# A nanobody on the C-terminal strand of a DUF952 domain

Let us begin with a methionine. It sits on a strand close to the end of our target, a DUF952 domain-containing protein from Aquisalinus: a greasy, flexible side chain with polar and charged neighbours. Our binder was a nanobody, and the question throughout was which of its side chains suited this surface.

Everything here was computed: a model predicted the complexes, and its own scoring of the interface, not a laboratory assay, decided each verdict. Whether any of these proteins really binds is unknown.

The target sequence: MEPTIIYRLLTEEDWSAARADALVPRRAIDEADGYFHLSAENQLIETANLHFDGTDTLFALGFDAAALEADLKWEMAPKRGQEFPHFYGDALRVKHADRLLRLDRRPGGSFAVTGMDSL

The starting nanobody: QVQLVESGGGLVQAGGSLKVSCAASGRTRSIFMTAWFRQAPGKEREFVSGILVIGETYYADSVKGRFTISRDNTKNTVSLQMDSLKPEDTAVYYCAAATKPSEDITSPEYYDYWGQGTQVTVSS

Predicted structure:
């Protein structure tokens, strides 16, 4: 059964831009692959740890998967051995997010969720 | 604006198993942490287990390896599977929910919403 909430990880800079523009900015990997990379609940922390080593604070915008359904595909990432949600729509809009999580790196080096705002 | 209703309590012999469930309704997307507490007669309410909004789980040392917390997002339920039950597990089990993070998830004061509890009795 697919999770009902899926997340987009954002650096502080990405979130600042998204808040100002009402649109989630594409990262280089999104442009290269042609879709927004998203994470299920159980994929979020590992993705943060693996791919955001250069920062100590992240944000995650949470979306109801149903709201993105028309452009959402769950596709295998062979290196991770799991399917990940990929959003093929032209724009990922902040107004469609249900929540914003704050993640901070613990002294042990792993991210943890340290805040949540309803949107 | 969150309502919690526990179910599944009962009488079971030592060594047996039981599953209690917590159904949430109302503004369930505001829930940051759901937890089970228990209270035996004459004792303070104590933390048993919790599950974070992103699925990370926590257990009191006294139940680790015997109890398993899980969540079904489609039914808005959080369940506690209790195996290898002992007479000292006898208590009223309460479901609790918090809408904000805290440094001390084991404190009852952290939780904003509570169910009415379900009795679990473990006999020898």
């Amino acid at each position: 059964m697919e999770p009902t909430i899926i997340y987009r990880l954002l650096t502080e800079e990405d979130w600042s831009a998204a808040r100002a523009d009402a649109l989630v900015p594409r990262r280089a990997i999104d442009e290269a692959d042609g879709y927004f990379h998203l994470s299920a609940e159980n994929q979020l922390i590992e993705t943060a740890n693996l791919h955001f080593d250069g920062t100590d604070t992240l944000f995650a915008l949470g979306f109801d998967a149903a709201a993105l359904e028309a452009d959402l595909k769950w596709e295998m990432a062979p290196k991770r051995g799991q399917e990940f949600p990929h959003f093929y729509g032209d724009a990922l809009r902040v107004k469609h997010a249900d929540r914003l999580l704050r993640l901070d790196r613990r002294p042990g080096g792993s991210f943890a969720v340290t805040g949540m705002d309803s949107l | 604006q969150v309502q919690l209703v526990e179910s599944g309590g009962g009488l079971v012999q030592a060594g047996g198993s039981l599953k209690v469930s917590c159904a949430a309704s109302g503004r369930t997307r505001s829930i940051f942490m759901t937890a089970w507490f228990r209270q035996a007669p004459g004792k303070e309410r104590e933390f048993v287990s919790g599950i974070l909004v992103i699925g990370e789980t926590y257990y009191a040392d006294s139940v680790k390896g015997r109890f398993t917390i899980s969540r079904d997002n489609t039914k808005n339920t959080v369940s506690l599977q209790m195996d290898s039950l002992k007479p000292e597990d006898t208590a009223v089990y309460y479901c609790a929910a918090a809408t904000k993070p805290s440094e001390d998830i084991t404190s009852p004061e952290y939780y904003d919403y509570w169910g009415q509890g379900t009795q679990v009795t473990v006999s020898s």

Residues are numbered sequentially along each chain as shown. The methionine is target Met116. In the starting model, binder Phe32 in CDR1 lay against Met116 and Val113, and CDR2 placed Val53 on Met116 and Ile54 on Ile45 and Val113. CDR3 rested Pro101 on Thr114. Around this greasy centre were charges: binder Arg29 paired with target Asp98, and framework Arg71 with target Glu41, which also took a hydrogen bond from framework Asn73.

## CDR1 and the Met116 strand

The first mutant carried three substitutions: p.Ser30Asp in CDR1, p.Gly55Ala in CDR2 and p.Thr99Arg in CDR3. Of the two, the parent and this mutant, the better predicted binder of the target was neither. Ser30 had only grazed Met116 and Ser118, whereas Asp30 hydrogen-bonded to Ser118. Ala55 gained contact with Glu41, where Gly55 had none that lasted, and Arg99 brushed Met116. The new contacts looked favorable, yet they did not explain the flat result. The parent stayed as it was.

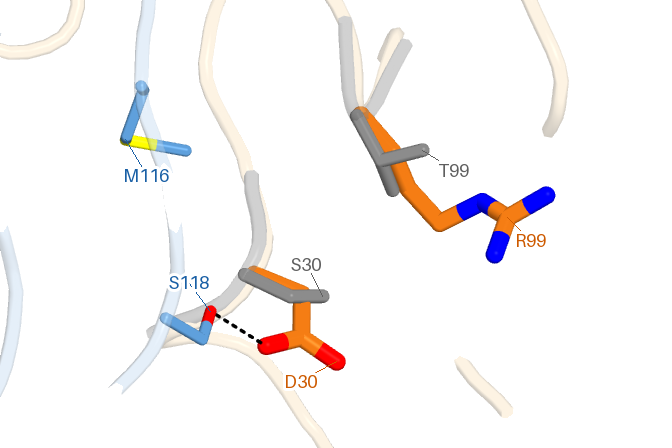
Close-up of p.Ser30Asp and p.Thr99Arg near target Met116 and Ser118, with the old side chains gray, the new ones orange and the target's residues blue. Only one of the repeated predictions is pictured each time, with dashes for its possible hydrogen bonds; the text counts only contacts that most of the models share.

The next mutant returned to that parent with p.Ser30Gly and p.Phe32Val, both in CDR1. With these engineered in, the target was predicted to find the binder a far looser partner. Phe32 had covered Val113 and Met116; the model could not place the mutant reliably, so its new contacts could not be read. Valine is smaller than phenylalanine and has no aromatic ring, which probably left the greasy patch less well covered. Glycine also removed the serine side chain, so the two effects stayed entangled. The parent was kept.

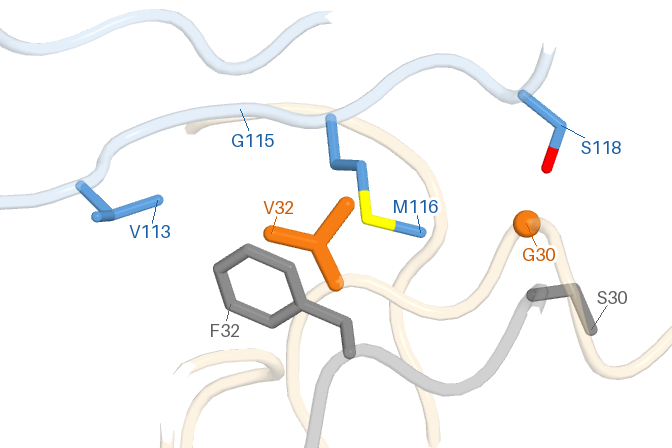
Close-up of p.Phe32Val and p.Ser30Gly near target Val113, Gly115, Met116 and Ser118.

Position 32 came up again in a triple mutant: p.Ile31Asn, p.Phe32Lys and p.Pro101Asn. Against the parent, these substitutions were predicted to leave the nanobody a much poorer binder. In the parent, Ile31 lightly met Met116, Phe32 covered Val113 and Met116, and Pro101 rested on Thr114. Once more the mutant had no trustworthy placement. All three substitutions put polar or charged groups where greasy ones had been, a likely mismatch for this patch, though no single one could be blamed. The parent went forward unchanged.

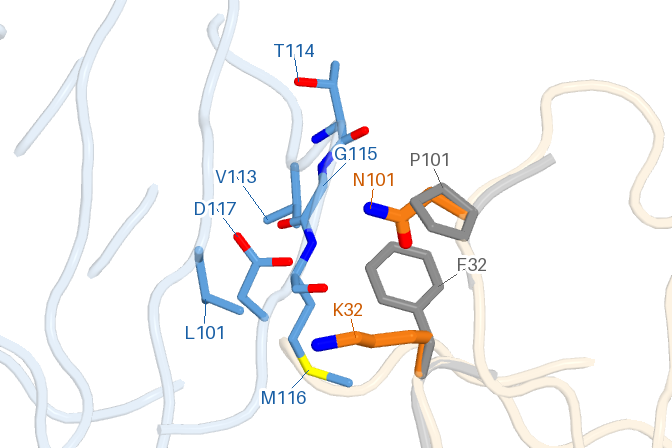
Close-up of p.Phe32Lys and p.Pro101Asn, laid onto the earlier design's pose, near target Leu101, Val113, Thr114, Gly115, Met116 and Asp117.

## CDR2 over Ile45 and Val113

We then moved to CDR2, with p.Leu52Phe and p.Ile54Pro in one mutant. Predicted binding of the target deteriorated sharply. Leu52 had made only a faint contact with Val113, while Ile54 lay firmly on Ile45 and Val113. The mutant's position was too uncertain to show what replaced them. Proline restricts the backbone and lacks isoleucine's branched shape, so it may have disturbed the loop, but the larger Phe52 could have contributed too. The parent remained in place.

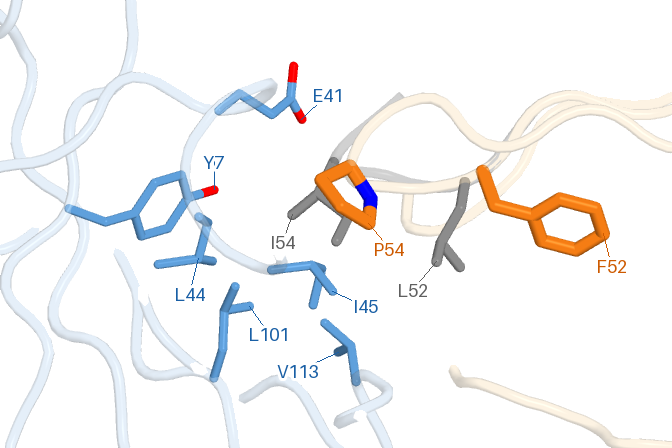
Close-up of p.Ile54Pro and p.Leu52Phe near target Tyr7, Glu41, Leu44, Ile45, Leu101 and Val113.

The following mutant combined p.Ser30Asp and p.Thr99Arg, both seen before, with p.Leu52Ser in CDR2. Of the two, the parent and this mutant, the better predicted binder was the mutant, and it became the new parent. Asp30 again hydrogen-bonded to Ser118, and Arg99 again skimmed Met116. Ser52 gave up the faint touch on Val113. The first mutant had shared the Asp30 and Arg99 changes without gaining, so those two alone did not account for the result. Nor did the contacts show why Ser52 should help.

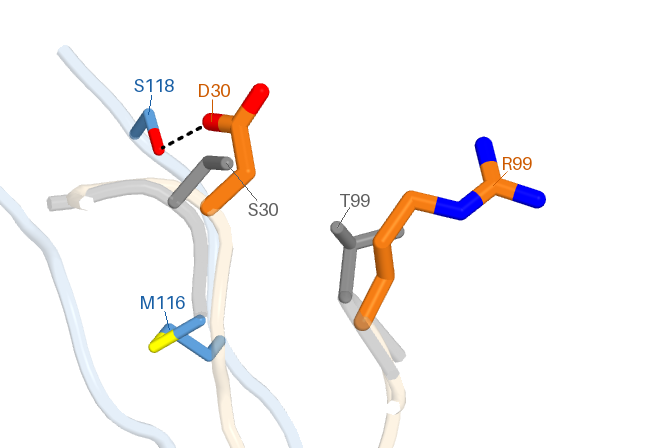
Close-up of p.Ser30Asp and p.Thr99Arg near target Met116 and Ser118.

## CDR3 beside the Met116 backbone

On this new parent came p.Thr57Ile in CDR2 and p.Lys100Gln in CDR3. With both engineered in, the target was predicted to find the binder a tighter partner, and the pair was carried forward. Position 57 made no lasting contact before or after. Lys100 had made none either, but the side chain of Gln100 hydrogen-bonded to the backbone of Met116. Elsewhere, binder Arg27 gained a hydrogen bond to Ser118, while Val53 moved from Met116 to Arg99 and made a backbone hydrogen bond to Tyr7. Glutamine's polar, uncharged side chain probably suited the strand's backbone, though this mutant could not separate it from Ile57.

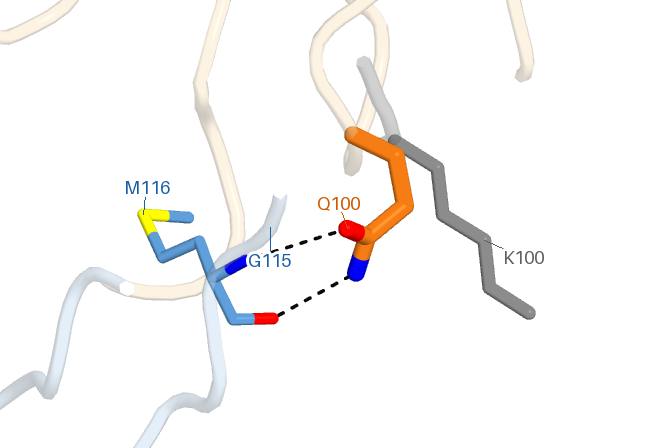
Close-up of p.Lys100Gln near target Gly115 and Met116.

A single substitution in CDR1 followed: p.Met33Ser. Against the parent, it was predicted to leave the nanobody an unchanged binder. Neither Met33 nor Ser33 held any lasting contact with the target, which fits the flat outcome. The substitution was not carried forward.

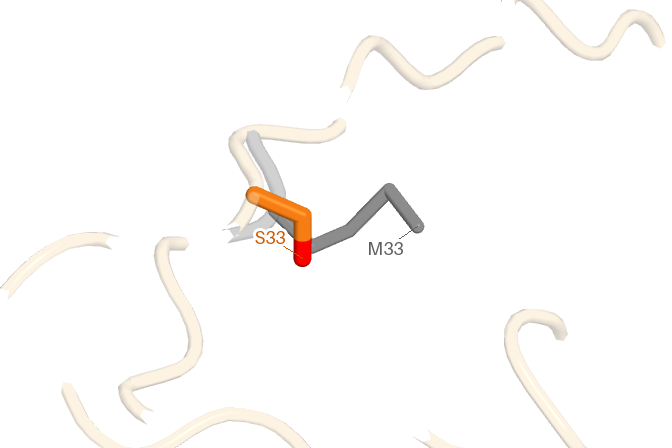
Close-up of p.Met33Ser, with no target residue near enough to be drawn.

Next, p.Gln100Lys was tested by itself, with Ile57 left in place. Predicted binding of the target deteriorated. Lys100 lost the hydrogen bond to Met116's backbone. The Arg27 bond to Ser118 went too, as did Val53's backbone bond to Tyr7, and Val53 swung from Arg99 back to Met116. Here the comparison was clean: with all else equal, glutamine was favored over lysine, probably because its amide met the strand and lysine's charge found no partner. The parent kept Gln100.

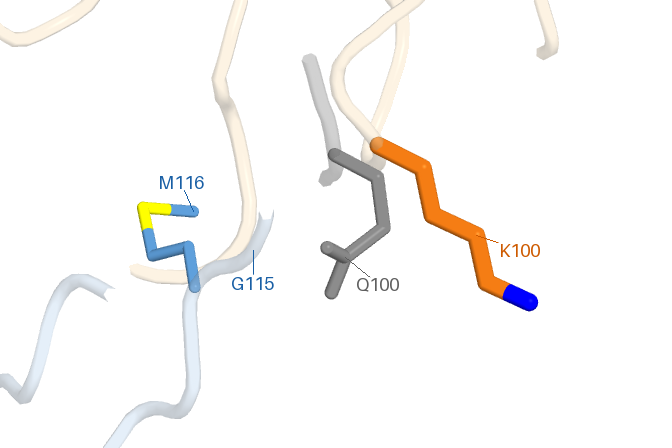
Close-up of p.Gln100Lys near target Gly115 and Met116.

## CDR1 around Asp98 and Arg99

Back in CDR1, one mutant carried p.Ile31Gln alone. Of the two, the parent and this mutant, the better predicted binder was the parent, which therefore stayed. Ile31 had lightly touched Arg99 and Met116; Gln31 kept only a light touch on Met116. Arg29 gained a salt bridge with Asp98, but Val53's backbone bond to Tyr7 and Asn73's bond to Thr4 disappeared. The extra salt bridge evidently did not compensate. A polar side chain was probably a poorer neighbour for Met116 than a greasy one.

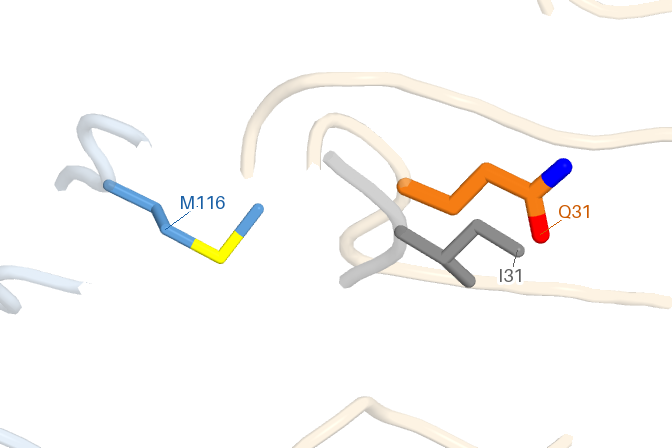
Close-up of p.Ile31Gln near target Met116.

The same corner was then altered twice over, with p.Arg29Phe and p.Ile31Trp. With these engineered in, the target was predicted to find the binder a much looser partner. Arg29 had lain along Asp98 and Ser118, and its side chain had hydrogen-bonded to the backbone of Leu119. The mutant could not be positioned with confidence. Phenylalanine has no positive charge to offer Asp98, a plausible cause, but the bulky Trp31 arrived alongside it. The parent was retained.

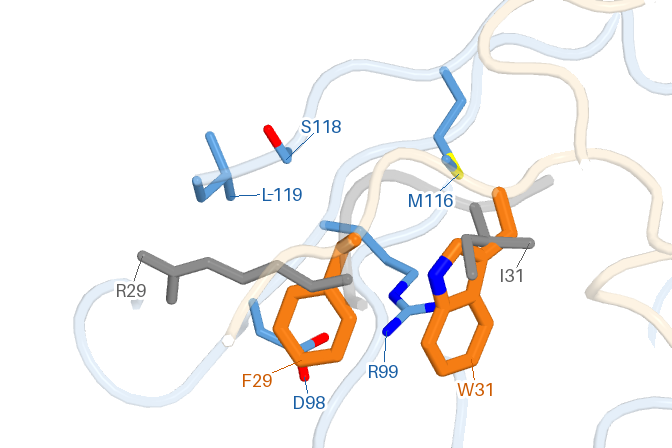
Close-up of p.Arg29Phe and p.Ile31Trp, laid onto the earlier design's pose, near target Asp98, Arg99, Met116, Ser118 and Leu119.

## Val53 and the loops on either side

In CDR2, p.Val53Ile was tried alone. Against the parent, it was predicted to leave an unchanged binder. Ile53 kept Val53's contact with Arg99 but lost the backbone hydrogen bond to Tyr7. The two side chains are both greasy and close in size, which may be why little changed. It also suggested that losing the Tyr7 bond need not be costly in itself. Val53 stayed in the parent.

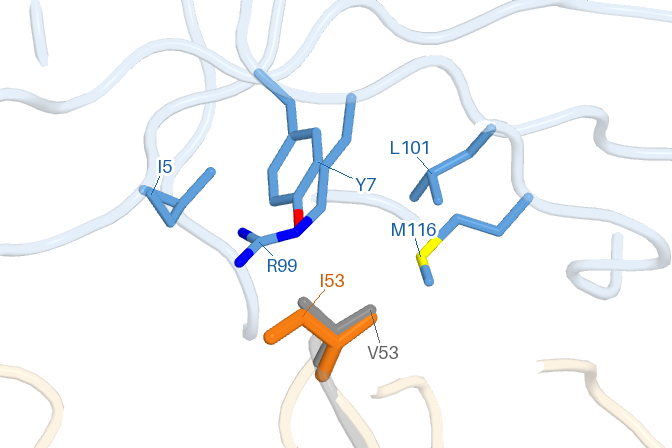
Close-up of p.Val53Ile near target Ile5, Tyr7, Arg99, Leu101 and Met116.

Another mutant paired p.Arg27Ser in CDR1 with p.Gln100Phe in CDR3. Predicted binding of the target deteriorated severely. Arg27's bond to Ser118 and Gln100's bond to Met116's backbone were both lost, and neither new side chain held the target. Arg29 gained a bond to the backbone of Asp98, and Val53 returned to Met116, but it lost its contacts with Tyr7 and Arg99, and Asn73 lost its contact with Thr4. Phenylalanine cannot replace glutamine's amide hydrogen bond, a likely part of the damage, though Ser27 shared in it. The parent was unaltered.

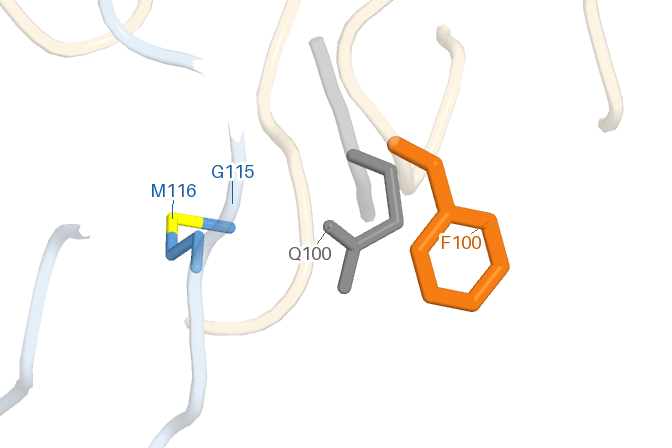
Close-up of p.Gln100Phe near target Gly115 and Met116.

Three substitutions came next: p.Arg29Ile, p.Ile31Val and p.Gln100Met. Of the two, the parent and this mutant, the better predicted binder was the parent, by a wide margin. The model gave no dependable placement, so only the parent's contacts could be discussed: Arg29 along Asp98 and Ser118 and bonded to Leu119's backbone, and Gln100 bonded to Met116's backbone. Isoleucine and methionine took away a charge and an amide respectively, a probable cost that could not be divided between them. The parent carried on.

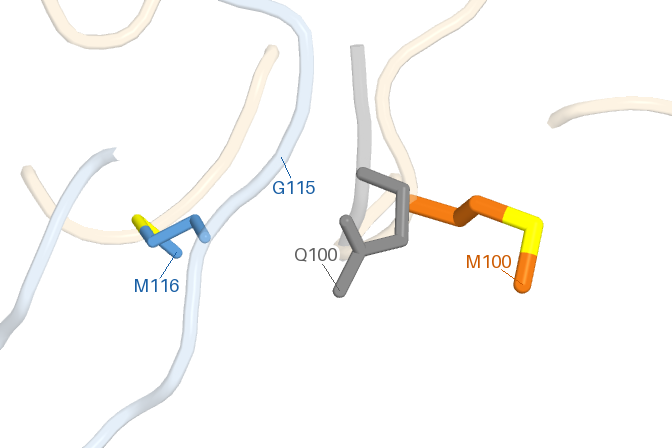
Close-up of p.Gln100Met, laid onto the earlier design's pose, near target Gly115 and Met116.

Two CDR1 residues facing Ser118 were then exchanged together, p.Arg27Tyr and p.Asp30Thr. With both engineered in, the target was predicted to find the binder a looser partner. Arg27 and Asp30 had each hydrogen-bonded to Ser118. Tyr27 held nothing, and Thr30 merely grazed Met116 and Ser118. Val53's backbone bond to Tyr7 and Asn73's bond to Thr4 were missing too. Losing both polar links to Ser118 probably mattered, but their shares were not separated. The parent kept Arg27 and Asp30.

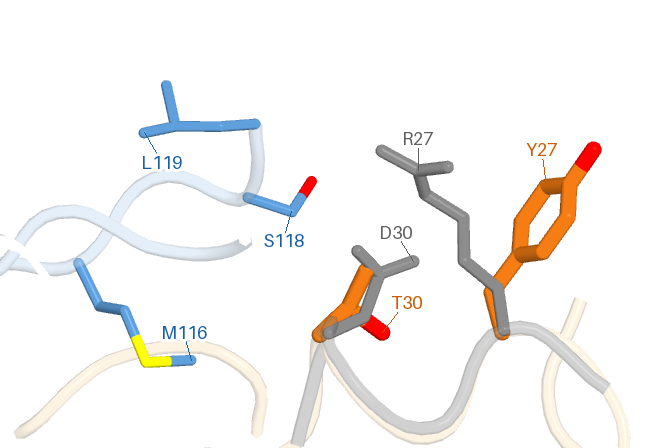
Close-up of p.Asp30Thr and p.Arg27Tyr near target Met116, Ser118 and Leu119.

## CDR2 and the Glu41 helix

We returned to CDR2 for p.Gly55Ala, this time alone. Against the parent, it was predicted to leave a better binder, and it was carried forward. Gly55 had only brushed Glu41, whereas Ala55 settled against Glu41 and Asn42. The small added methyl group probably filled a little space beside the helix. The same substitution had been part of the flat first mutant, in different company, so its value may depend on the background.

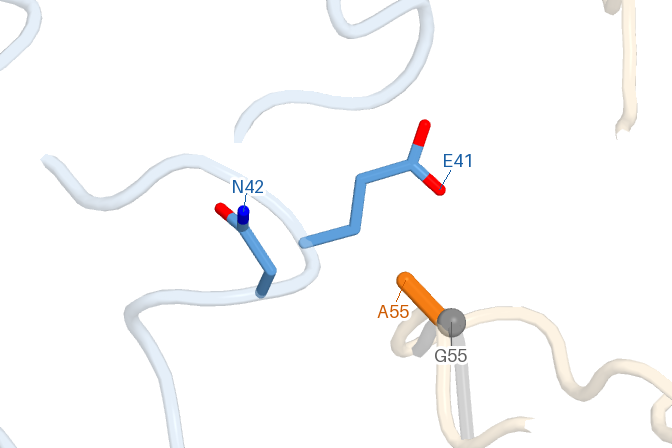
Close-up of p.Gly55Ala near target Glu41 and Asn42.

On that parent, a mutant brought together p.Arg27Leu, p.Gln100Ala and p.Pro101Tyr. Predicted binding of the target deteriorated severely. Leu27 and Ala100 lost the bonds to Ser118 and to Met116's backbone. Tyr101 gained a hydrogen bond to Arg106 and stayed on Val113 and Thr114, but lost Gly115. The whole binder shifted, and contacts with Tyr7, Asn42 and Thr4 fell away. Neither leucine nor alanine can make the lost side-chain hydrogen bonds, though the bulkier Tyr101 may also have driven the shift. The parent was kept.

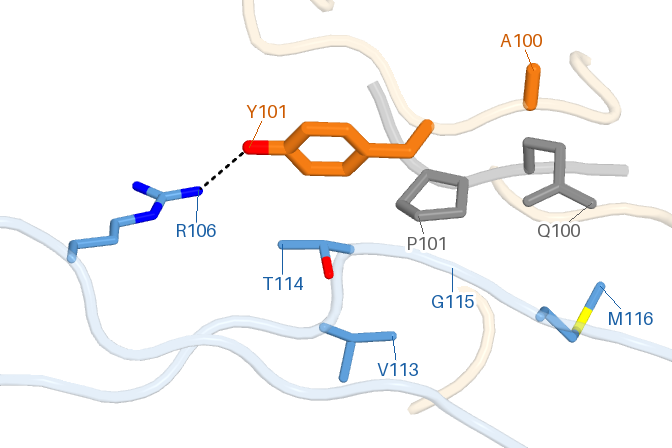
Close-up of p.Pro101Tyr and p.Gln100Ala near target Arg106, Val113, Thr114, Gly115 and Met116.

One further mutant combined p.Ile54Leu in CDR2 with p.Glu103Leu in CDR3. Of the two, the parent and this mutant, the better predicted binder was the parent. Leu54 reached more of the target than Ile54 had, adding Glu41, Leu44 and Leu101 to Tyr7, Ile45 and Val113. Leu103, however, lost Glu103's salt bridge with Arg106, and contacts with Tyr7, Asn42 and Thr4 elsewhere were lost. Leaving Arg106 without its opposite charge was a likely cost, though Leu54 could not be cleared. The substitutions were dropped.

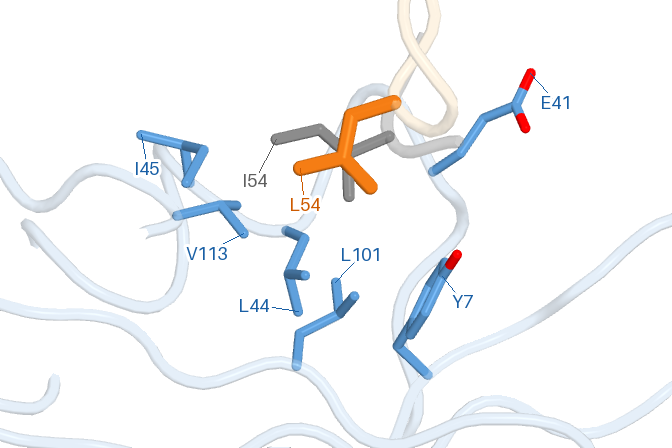
Close-up of p.Ile54Leu near target Tyr7, Glu41, Leu44, Ile45, Leu101 and Val113.

## The finished complex

That left the p.Gly55Ala mutant as the overall best. It differed from the start by Asp30, Ser52, Ala55, Ile57, Arg99 and Gln100, and was predicted to be a far better binder, with a confidently modelled interface.

The final nanobody: QVQLVESGGGLVQAGGSLKVSCAASGRTRDIFMTAWFRQAPGKEREFVSGISVIAEIYYADSVKGRFTISRDNTKNTVSLQMDSLKPEDTAVYYCAAARQPSEDITSPEYYDYWGQGTQVTVSS

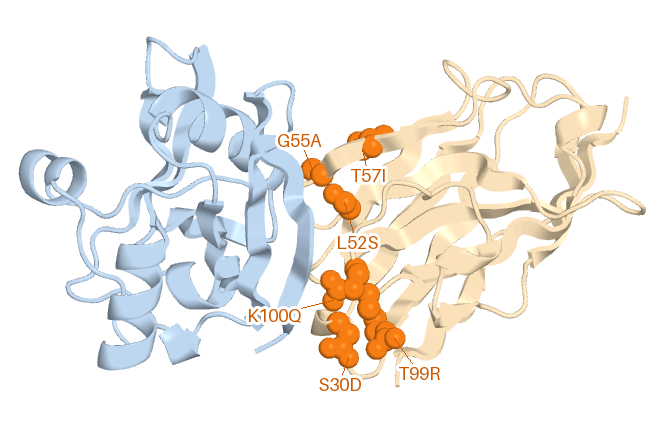
The whole final complex, with the target pale blue, the binder pale orange and the side chains that differ from the start shown as orange spheres.

## What this target wants from a binder

The predictions favored a greasy centre. Phe32 belonged on Val113 and Met116, and its losses to valine and lysine, both in combinations, argued for keeping an aromatic there. Ile54 suited the pocket of Tyr7, Ile45 and Val113; proline and leucine both came with losses, again in company. At position 31, isoleucine was favored over glutamine in a direct test. Position 53 accepted valine or isoleucine equally.

Around that centre, they favored matched polar groups. Gln100, bonded to Met116's backbone, had the clearest support, because lysine alone was worse; phenylalanine, methionine and alanine also failed, though never alone. Arg27 and Asp30 suited Ser118, Arg29 suited Asp98 and the backbone of Leu119, and Glu103 suited Arg106, but all of these rested on combined substitutions. Arg71 against Glu41 and Asn73 against Thr4 were never varied, so they looked useful without being tested.

Beside the helix, a small side chain at position 55 was favored: alanine over glycine, at least in the later background. Pro101 was best left alone, with the same caution about combinations. The gains that came with Ser52, Ile57 and Arg99 were never isolated.

What the predictions advised against was putting polar groups into the greasy centre, stripping charges that faced opposite charges, and replacing Gln100's amide with a greasy side chain. They also warned against counting contacts: Leu54 touched more of the target, and Gln31 came with an extra salt bridge, yet both mutants were predicted to be worse.